Q: The target is the disulfide bond reductase DsbH from Chlamydia pneumoniae: ARRRASGENLQQTRPIAAANLQWESYAEALEHSKQDHKPICLFFTGSDWCMWCIKMQDQILQSSEFKHFAGVHLHMVEVDFPQKNHQPEEQRQKNQELKAQYKVTGFPELVFIDAEGKQLARMGFEPGGGAAYVSKVKSALKLR

The starting binder is an antibody Fv: VH: QVQLQESGPGLVKPSETLSLTCTVSGFLDSDALYHWVRQAPGKGLEWLGVIITPDFNLYNTPFTSRLTISVDTSKNQFSLKLSSVTAADTAVYYCARMGHGAIDHWGQGTLVTVSS VL: EIVLTQSPDFQSVTPKEKVTITCRASQSVGNELHWYQQKPDQSPKLLIKHASTLHSGIPSRFSGSGSGTDFTLTINSLEAEDAATYYCQQGGSSVLTFGQGTKLEIK

Predicted starting complex, target first:
């Protein structure tokens, strides 16, 4: 049977919205970063309890400016620490390892790394909206 | 300097809906979070809920079925509705602004008494 | 829900003395612990944020310390206007909670 459309012509794209962030697993992001040399952005968050994390997700990460910037320059990885929603044990352990590895002590935090896992920059919540945030990220990553 | 002012009826009958509005001087800061907190006479502070963005609220667990918090950005206001009130809901109600992780501005507070 | 337990509930103190108020959380809140002062018939006022950061305009006799589950508010040389009720508040979960309060009175 032809699979091209059946498994994959699913309605995953939104017809009227700008391209959404593409969230990758840590392993996928490492692989893709090795190929295209784009930084990996690790978003450390508490998706169902952390008020400032929810604020950042909605107002900064979902902004048109950040979506465009991330689509061109980054591999996005969510490193979530939920308190109410279920998380597979394997994922929880991996996220805890990443938190310890990069010494993250508070949320929200973006940690930017290269394909070898070397930290390039880090940044928490910043006021001023998505455009201002992207400008700060560009400066921290030394992008033009 | 940011100022917040609560307004609404000071007396509400049992089983009815308590409704309050907070007016924020200037504009609602899109980089801040806006809260409702109450204090029963002689008691401590009790958090009710927060507007994180116009489309996202969190409520304290005992209030999830009775409490609605809403925002009107065109009027620089946010509001509280608490349904099915009893005498236990008698309290001073505060609106508040959270910036940089802590509540840094509080309204004057308004006493709401629930009595027949 | 994270329960915050303050000690003491009440303390009568002499001006110029050092006052220590503790706040213990039922589970770790990291540094998401804040202190407020409430004088009679007034709104609360922020004193200390993130366990140890003095809020703008607050006198330097106030200080905060701790992390995780054990926190302390210190008033190094009490003044008469410091008679008030003090509350700790945690922001380490989706439900904010306050301690039960510590009332300070002047002898």

A: Every structure and binding effect here, however plausible, is a computed prediction rather than a measurement.

Q: Numbering sequentially along each chain, with H: for heavy, L: for light and no prefix for the target, how would you characterise the effect of L:S93→L plus L:L96→W?

A: Unfavourable: predicted binding suffers. In CDR-L3, L:S93 only grazes W49 and Q83, whereas leucine rests against Q83. Tryptophan keeps L:L96's contact with M51, and H:H35 joins it there. However, L:S94 loses its hydrogen bond to K84 and H:T53 its packing against D58, which may outweigh the gains. The starting design remains the baseline.

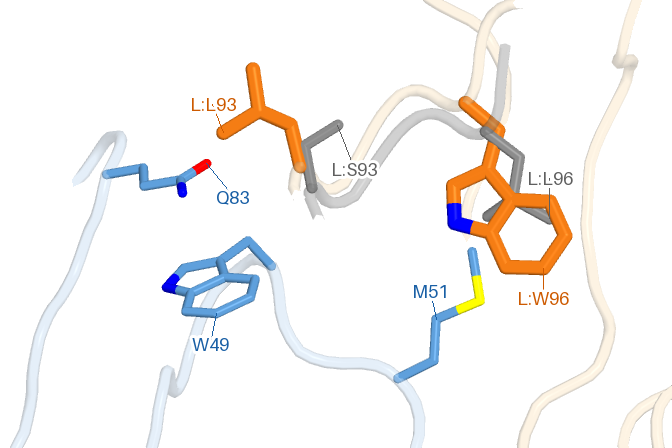
L:S93→L and L:L96→W with W49, M51 and Q83; old side chains are gray, new ones orange and target residues blue. Throughout, dashed lines are the polar contacts of just the one model drawn; only those that persist from model to model count as bonds in the text.

Q: Does H:I52→D give the target a stronger partner than the baseline?

A: No, a far weaker one is predicted. This CDR-H2 isoleucine lies against the helical residues M51, I54 and K55, and its backbone hydrogen-bonds to K55. The aspartate variant cannot be placed reliably, plausibly because a short, charged group suits that largely nonpolar surface poorly.

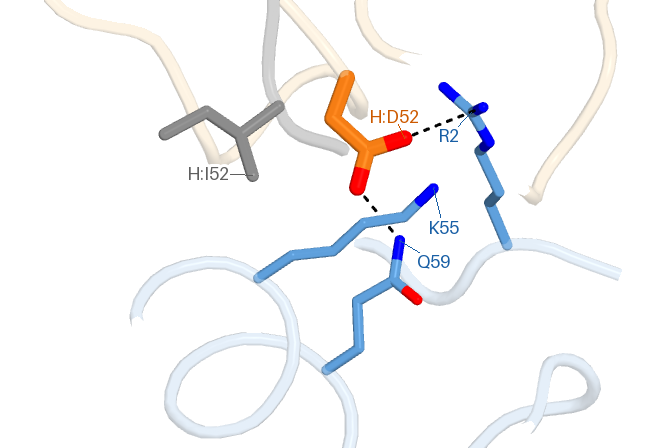
H:I52→D with R2, K55 and Q59, the old binder overlaid on the new pose.

Q: H:A32→F with H:G99→D: keep or toss?

A: Toss; modelled binding worsens greatly. In the baseline, the backbone of H:A32 in CDR-H1 bonds to K55, and H:G99 in CDR-H3 brushes W52. The variant has no dependable pose, so contacts cannot assign the blame.

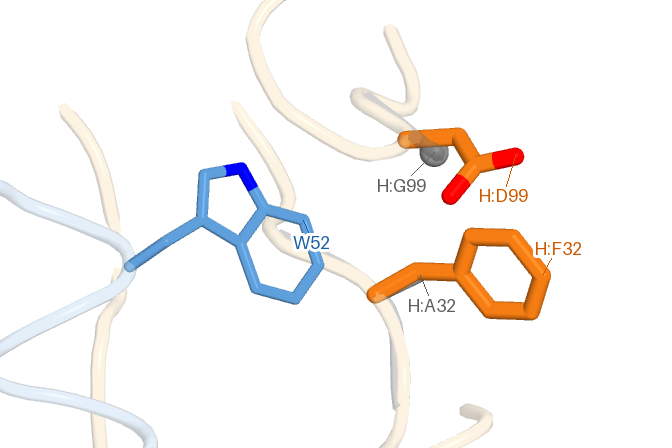
H:A32→F and H:G99→D with W52, the old binder overlaid on the new pose.

Q: What is your verdict on H:S30→E with H:F56→I: a help, a hindrance or neither?

A: A predicted help, and this becomes the baseline. H:E30 in CDR-H1 keeps serine's backbone hydrogen bonds to K55 and Q59. In CDR-H2, phenylalanine touches only I54, while isoleucine also reaches D58 as the pose shifts. The smaller, branched side chain may fit the helix better, though neither substitution is tested alone.

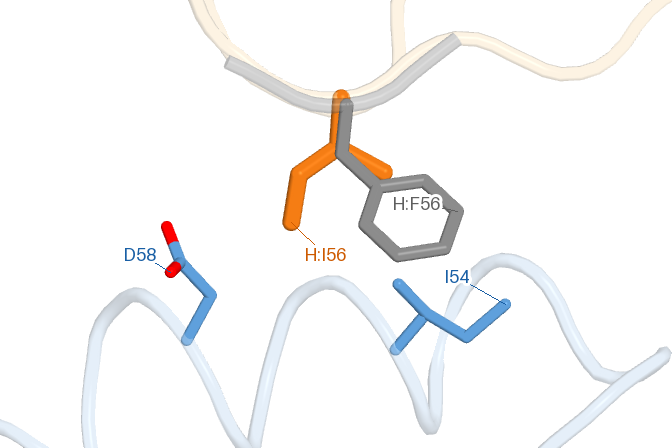
H:F56→I with I54 and D58.

Q: Does the variant with H:D31→G and H:I52→M bind more tightly than the baseline?

A: No; computed binding is far weaker. H:D31 in CDR-H1 sits against P127 and hydrogen-bonds to the G128 backbone, whereas glycine merely skims that loop. Methionine retains M51 and I54 but loses both of isoleucine's contacts with K55. The pose moves, and although H:E30 picks up G128, H:I56 leaves I54 and H:M98 leaves W52.

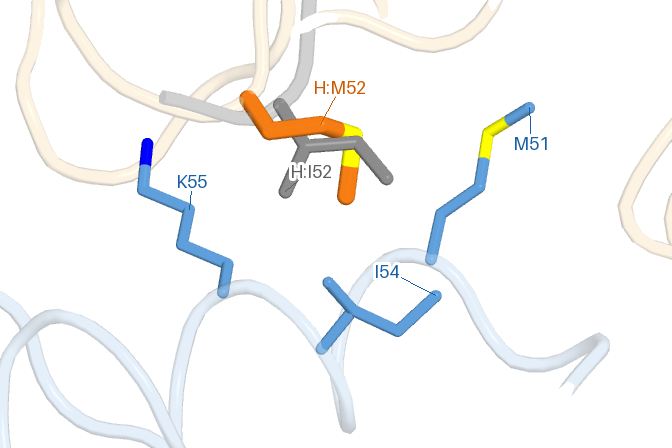
H:I52→M with M51, I54 and K55.

Q: Characterise the effect of H:D31→T with H:G101→Q.

A: Very unfavourable: predicted binding drops sharply. Threonine still meets P127 but lacks the bond to G128, and glutamine in CDR-H3, like glycine, hardly reaches W52. H:A32 and H:L33 also lose K55, and framework H:W47 loses M51. Both replacements of H:D31 accompany large losses, suggesting that its carboxylate suits the loop backbone, though neither is isolated.

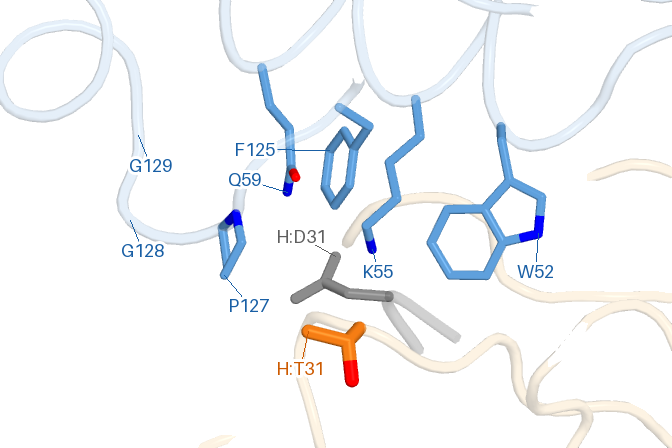
H:D31→T with F125, P127, G128 and nearby target residues.

Q: Would L:S93→V plus L:S94→R make a stronger partner?

A: No, a weaker one is expected. Valine makes firmer contact with W49, but arginine trades L:S94's W49 packing and K84 hydrogen bond for contacts with Q83. The binder repositions, and H:L58 and L:L96 both leave M51. Uncovering that hydrophobic side chain may be the cost.

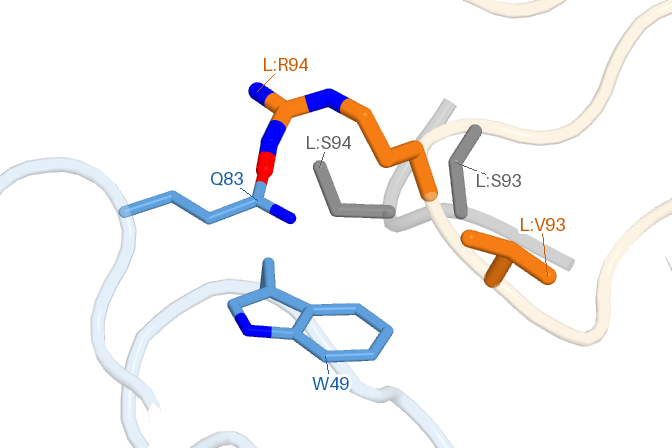
L:S93→V and L:S94→R with W49 and Q83, the old binder overlaid on the new pose.

Q: H:G101→I with L:S94→Y: keep or toss?

A: Either; predicted binding is about the same, so the baseline stays. Isoleucine still only brushes W52. Tyrosine keeps W49 and replaces the K84 hydrogen bond with packing, perhaps an even trade. Elsewhere, H:D31 gains a bond to Q59 while H:T53 stops packing against D58.

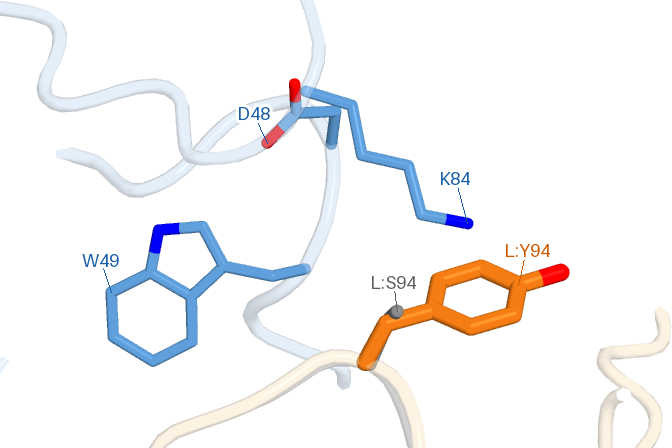
L:S94→Y with D48, W49 and K84.

Q: Is H:I52→V with L:G92→F a help, a hindrance or neither?

A: A large predicted hindrance. Valine, one carbon smaller, keeps all of isoleucine's partners. In CDR-L3, phenylalanine meets W49 but gives up glycine's backbone bond to Q83. The L:S94 bond to K84 and the H:I56 contact with D58 also go. Looser helix packing or a disturbed light-chain loop could be responsible.

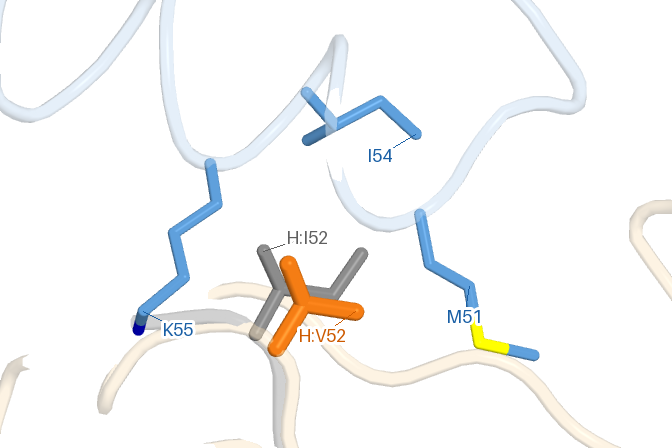
H:I52→V with M51, I54 and K55.

Q: Does the H:I52→W variant bind more tightly?

A: No; modelled binding is far weaker. Isoleucine's fit against M51, I54 and K55 gives way to no trustworthy arrangement. Tryptophan is hydrophobic too, so size and shape probably matter here as well.

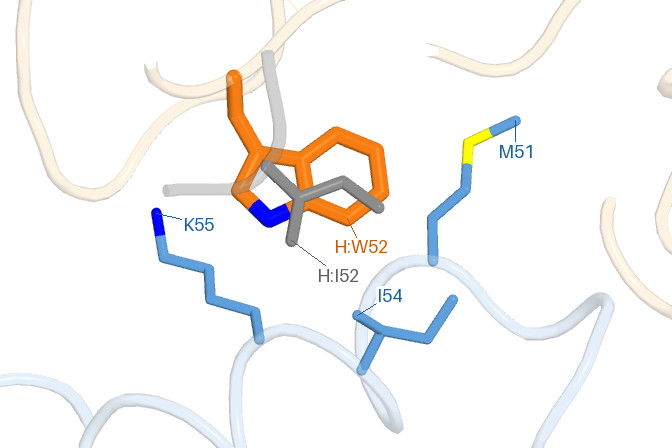
H:I52→W with M51, I54 and K55.

Q: What effect do H:I56→Y and L:S94→L have together?

A: An unfavourable one: computed binding suffers. Tyrosine keeps I54 but leaves D58, reaching Q11, R14 and I16 near the target's N-terminus. Leucine exchanges the K84 bond for broader packing across D48, W49, M51 and I54. In the shifted pose, H:D31 loses P127 and G128, and H:A32 loses K55. The new contacts apparently cannot make up for these losses.

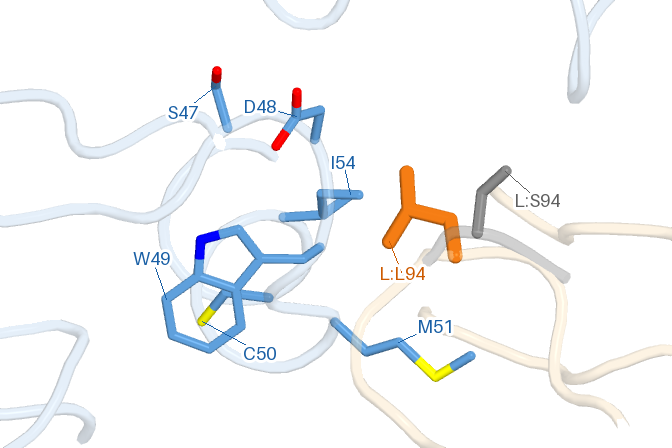
L:S94→L with D48, W49, M51 and I54, the old binder overlaid on the new pose.

Q: Does H:A32→F with H:N57→R give the target a stronger partner?

A: Yes, a stronger one is predicted, and both substitutions join the baseline. Phenylalanine preserves alanine's backbone bond to K55. Arginine in CDR-H2 just grazes N9, where asparagine has no lasting contact. These contacts do not explain the gain, but H:A32→F is evidently acceptable in this setting, despite its earlier pairing with H:G99→D.

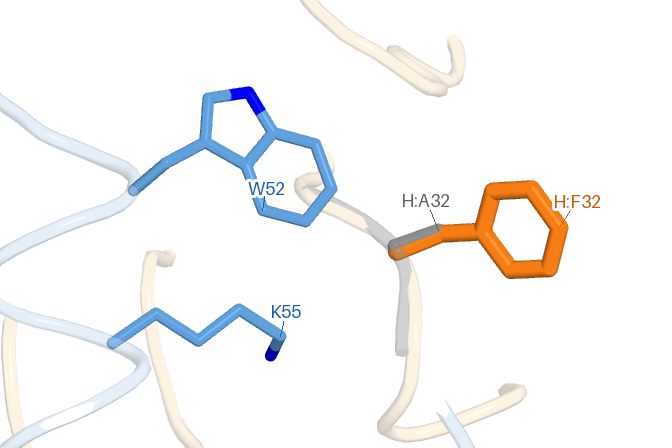
H:A32→F with W52 and K55, the old binder overlaid on the new pose.

Q: H:M98→D with L:E32→L: keep or toss?

A: Keep; predicted binding improves, making this the baseline. In CDR-H3, methionine's packing against W52 becomes an aspartate hydrogen bond, presumably to the indole NH. In CDR-L1, glutamate has no stable partner, while leucine puts a nonpolar surface against W49. H:D55 also gains contacts with T13 and R14. Either substitution, or both, could supply the benefit.

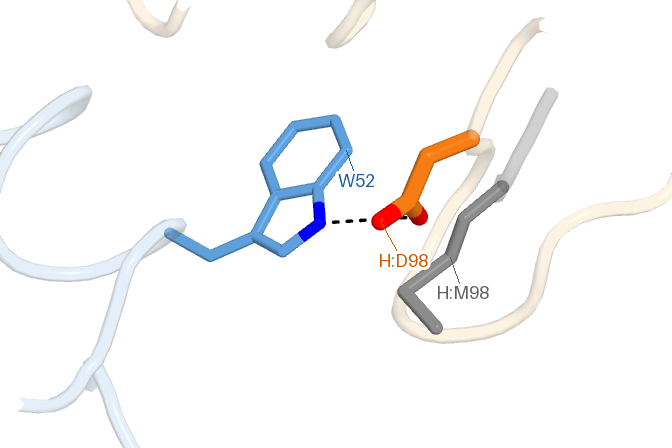
H:M98→D with W52.

Q: What is your verdict on H:G99→D alone?

A: A slight predicted help, carried into the baseline. Aspartate, like glycine, scarcely touches W52, and a shift in pose removes H:D55's contacts with T13 and R14, so the contacts leave the gain unexplained. The baseline now holds both H:F32 and H:D99, a pair that fares very poorly in the starting design, so their effect seems to depend on the surrounding sequence.

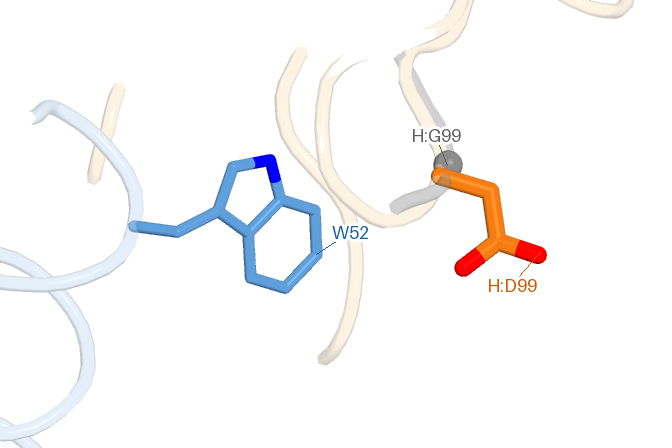
H:G99→D with W52.

Q: Does the variant with H:V50→I and L:S94→L bind more tightly?

A: No; binding is expected to be far weaker. Isoleucine in CDR-H2 contacts M51 as valine does, and leucine again spreads over D48, W49, M51 and I54 without bonding to K84. Meanwhile H:E30 loses Q59, H:F32 loses K55 and H:L33 loses M51. Added bulk around M51 may displace CDR-H1.

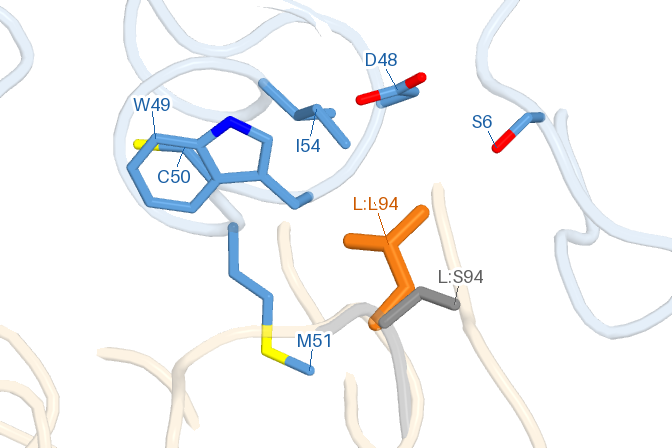
L:S94→L with D48, W49, M51 and I54, the old binder overlaid on the new pose.

Q: Characterise the effect of H:I52→M with H:G101→M.

A: Very unfavourable: modelled binding falls steeply. H:M101 settles against M51 and W52, where glycine only skims W52. H:M52 keeps M51, I54 and the backbone bond to K55, but no longer packs against that lysine. H:I56 also leaves I54, H:L58 leaves M51 and H:E30 loses Q59, suggesting a poorer fit along the helix.

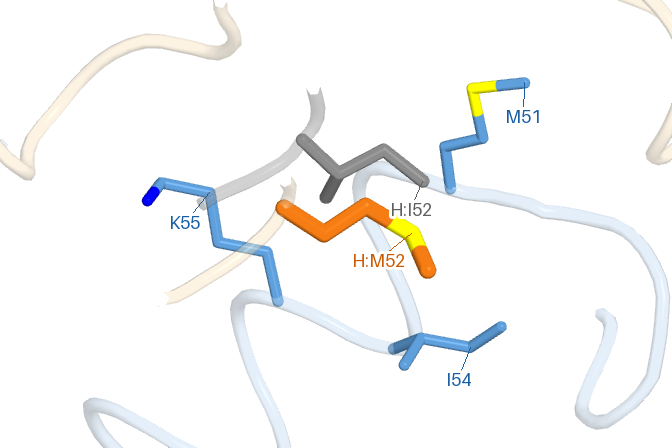
H:I52→M with M51, I54 and K55.

Q: Which design comes out best overall?

A: The one carrying H:S30→E, H:A32→F, H:F56→I, H:N57→R, H:M98→D, H:G99→D and L:E32→L. It is predicted to bind far better than the start, with a confidently modelled interface: VH: QVQLQESGPGLVKPSETLSLTCTVSGFLDEDFLYHWVRQAPGKGLEWLGVIITPDIRLYNTPFTSRLTISVDTSKNQFSLKLSSVTAADTAVYYCARDDHGAIDHWGQGTLVTVSS VL: EIVLTQSPDFQSVTPKEKVTITCRASQSVGNLLHWYQQKPDQSPKLLIKHASTLHSGIPSRFSGSGSGTDFTLTINSLEAEDAATYYCQQGGSSVLTFGQGTKLEIK

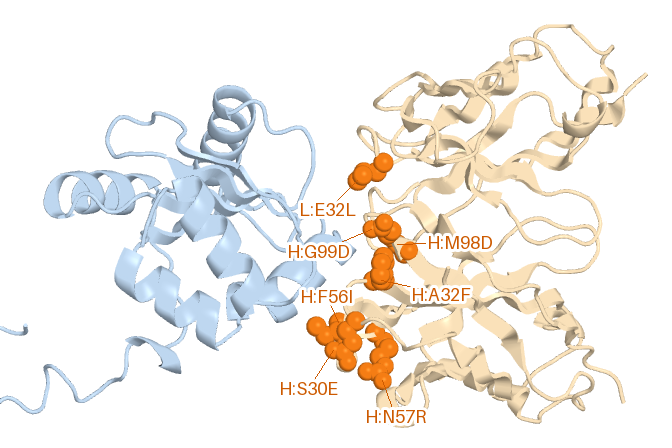
The final complex, with the target pale blue, the binder pale orange and side chains that differ from the start as orange spheres.

Q: What does this target want from a binder?

A: The predictions favour a hydrophobic surround for M51, built from H:L33, H:W47, H:V50, H:I52, H:L58 and L:L96. H:I52 also spans I54 and K55, and every variant replacing it fares far worse, although only aspartate and tryptophan are tested alone. Beside it, they favour branched H:I56 against I54 and D58, backbone bonds from CDR-H1 to K55 and Q59, and the aspartate H:D31 at P127 and G128.

At the target's tryptophans, the favoured combination is a hydrogen-bond acceptor, H:D98, for W52 and nonpolar L:L32 for W49. Small L:G92 and L:S94 bond to Q83 and K84, though a variant with L:Y94 does about as well.

The predictions argue against charge or great bulk in place of H:I52, against crowding M51, and against adding contacts at the expense of CDR-H1's hold on the target.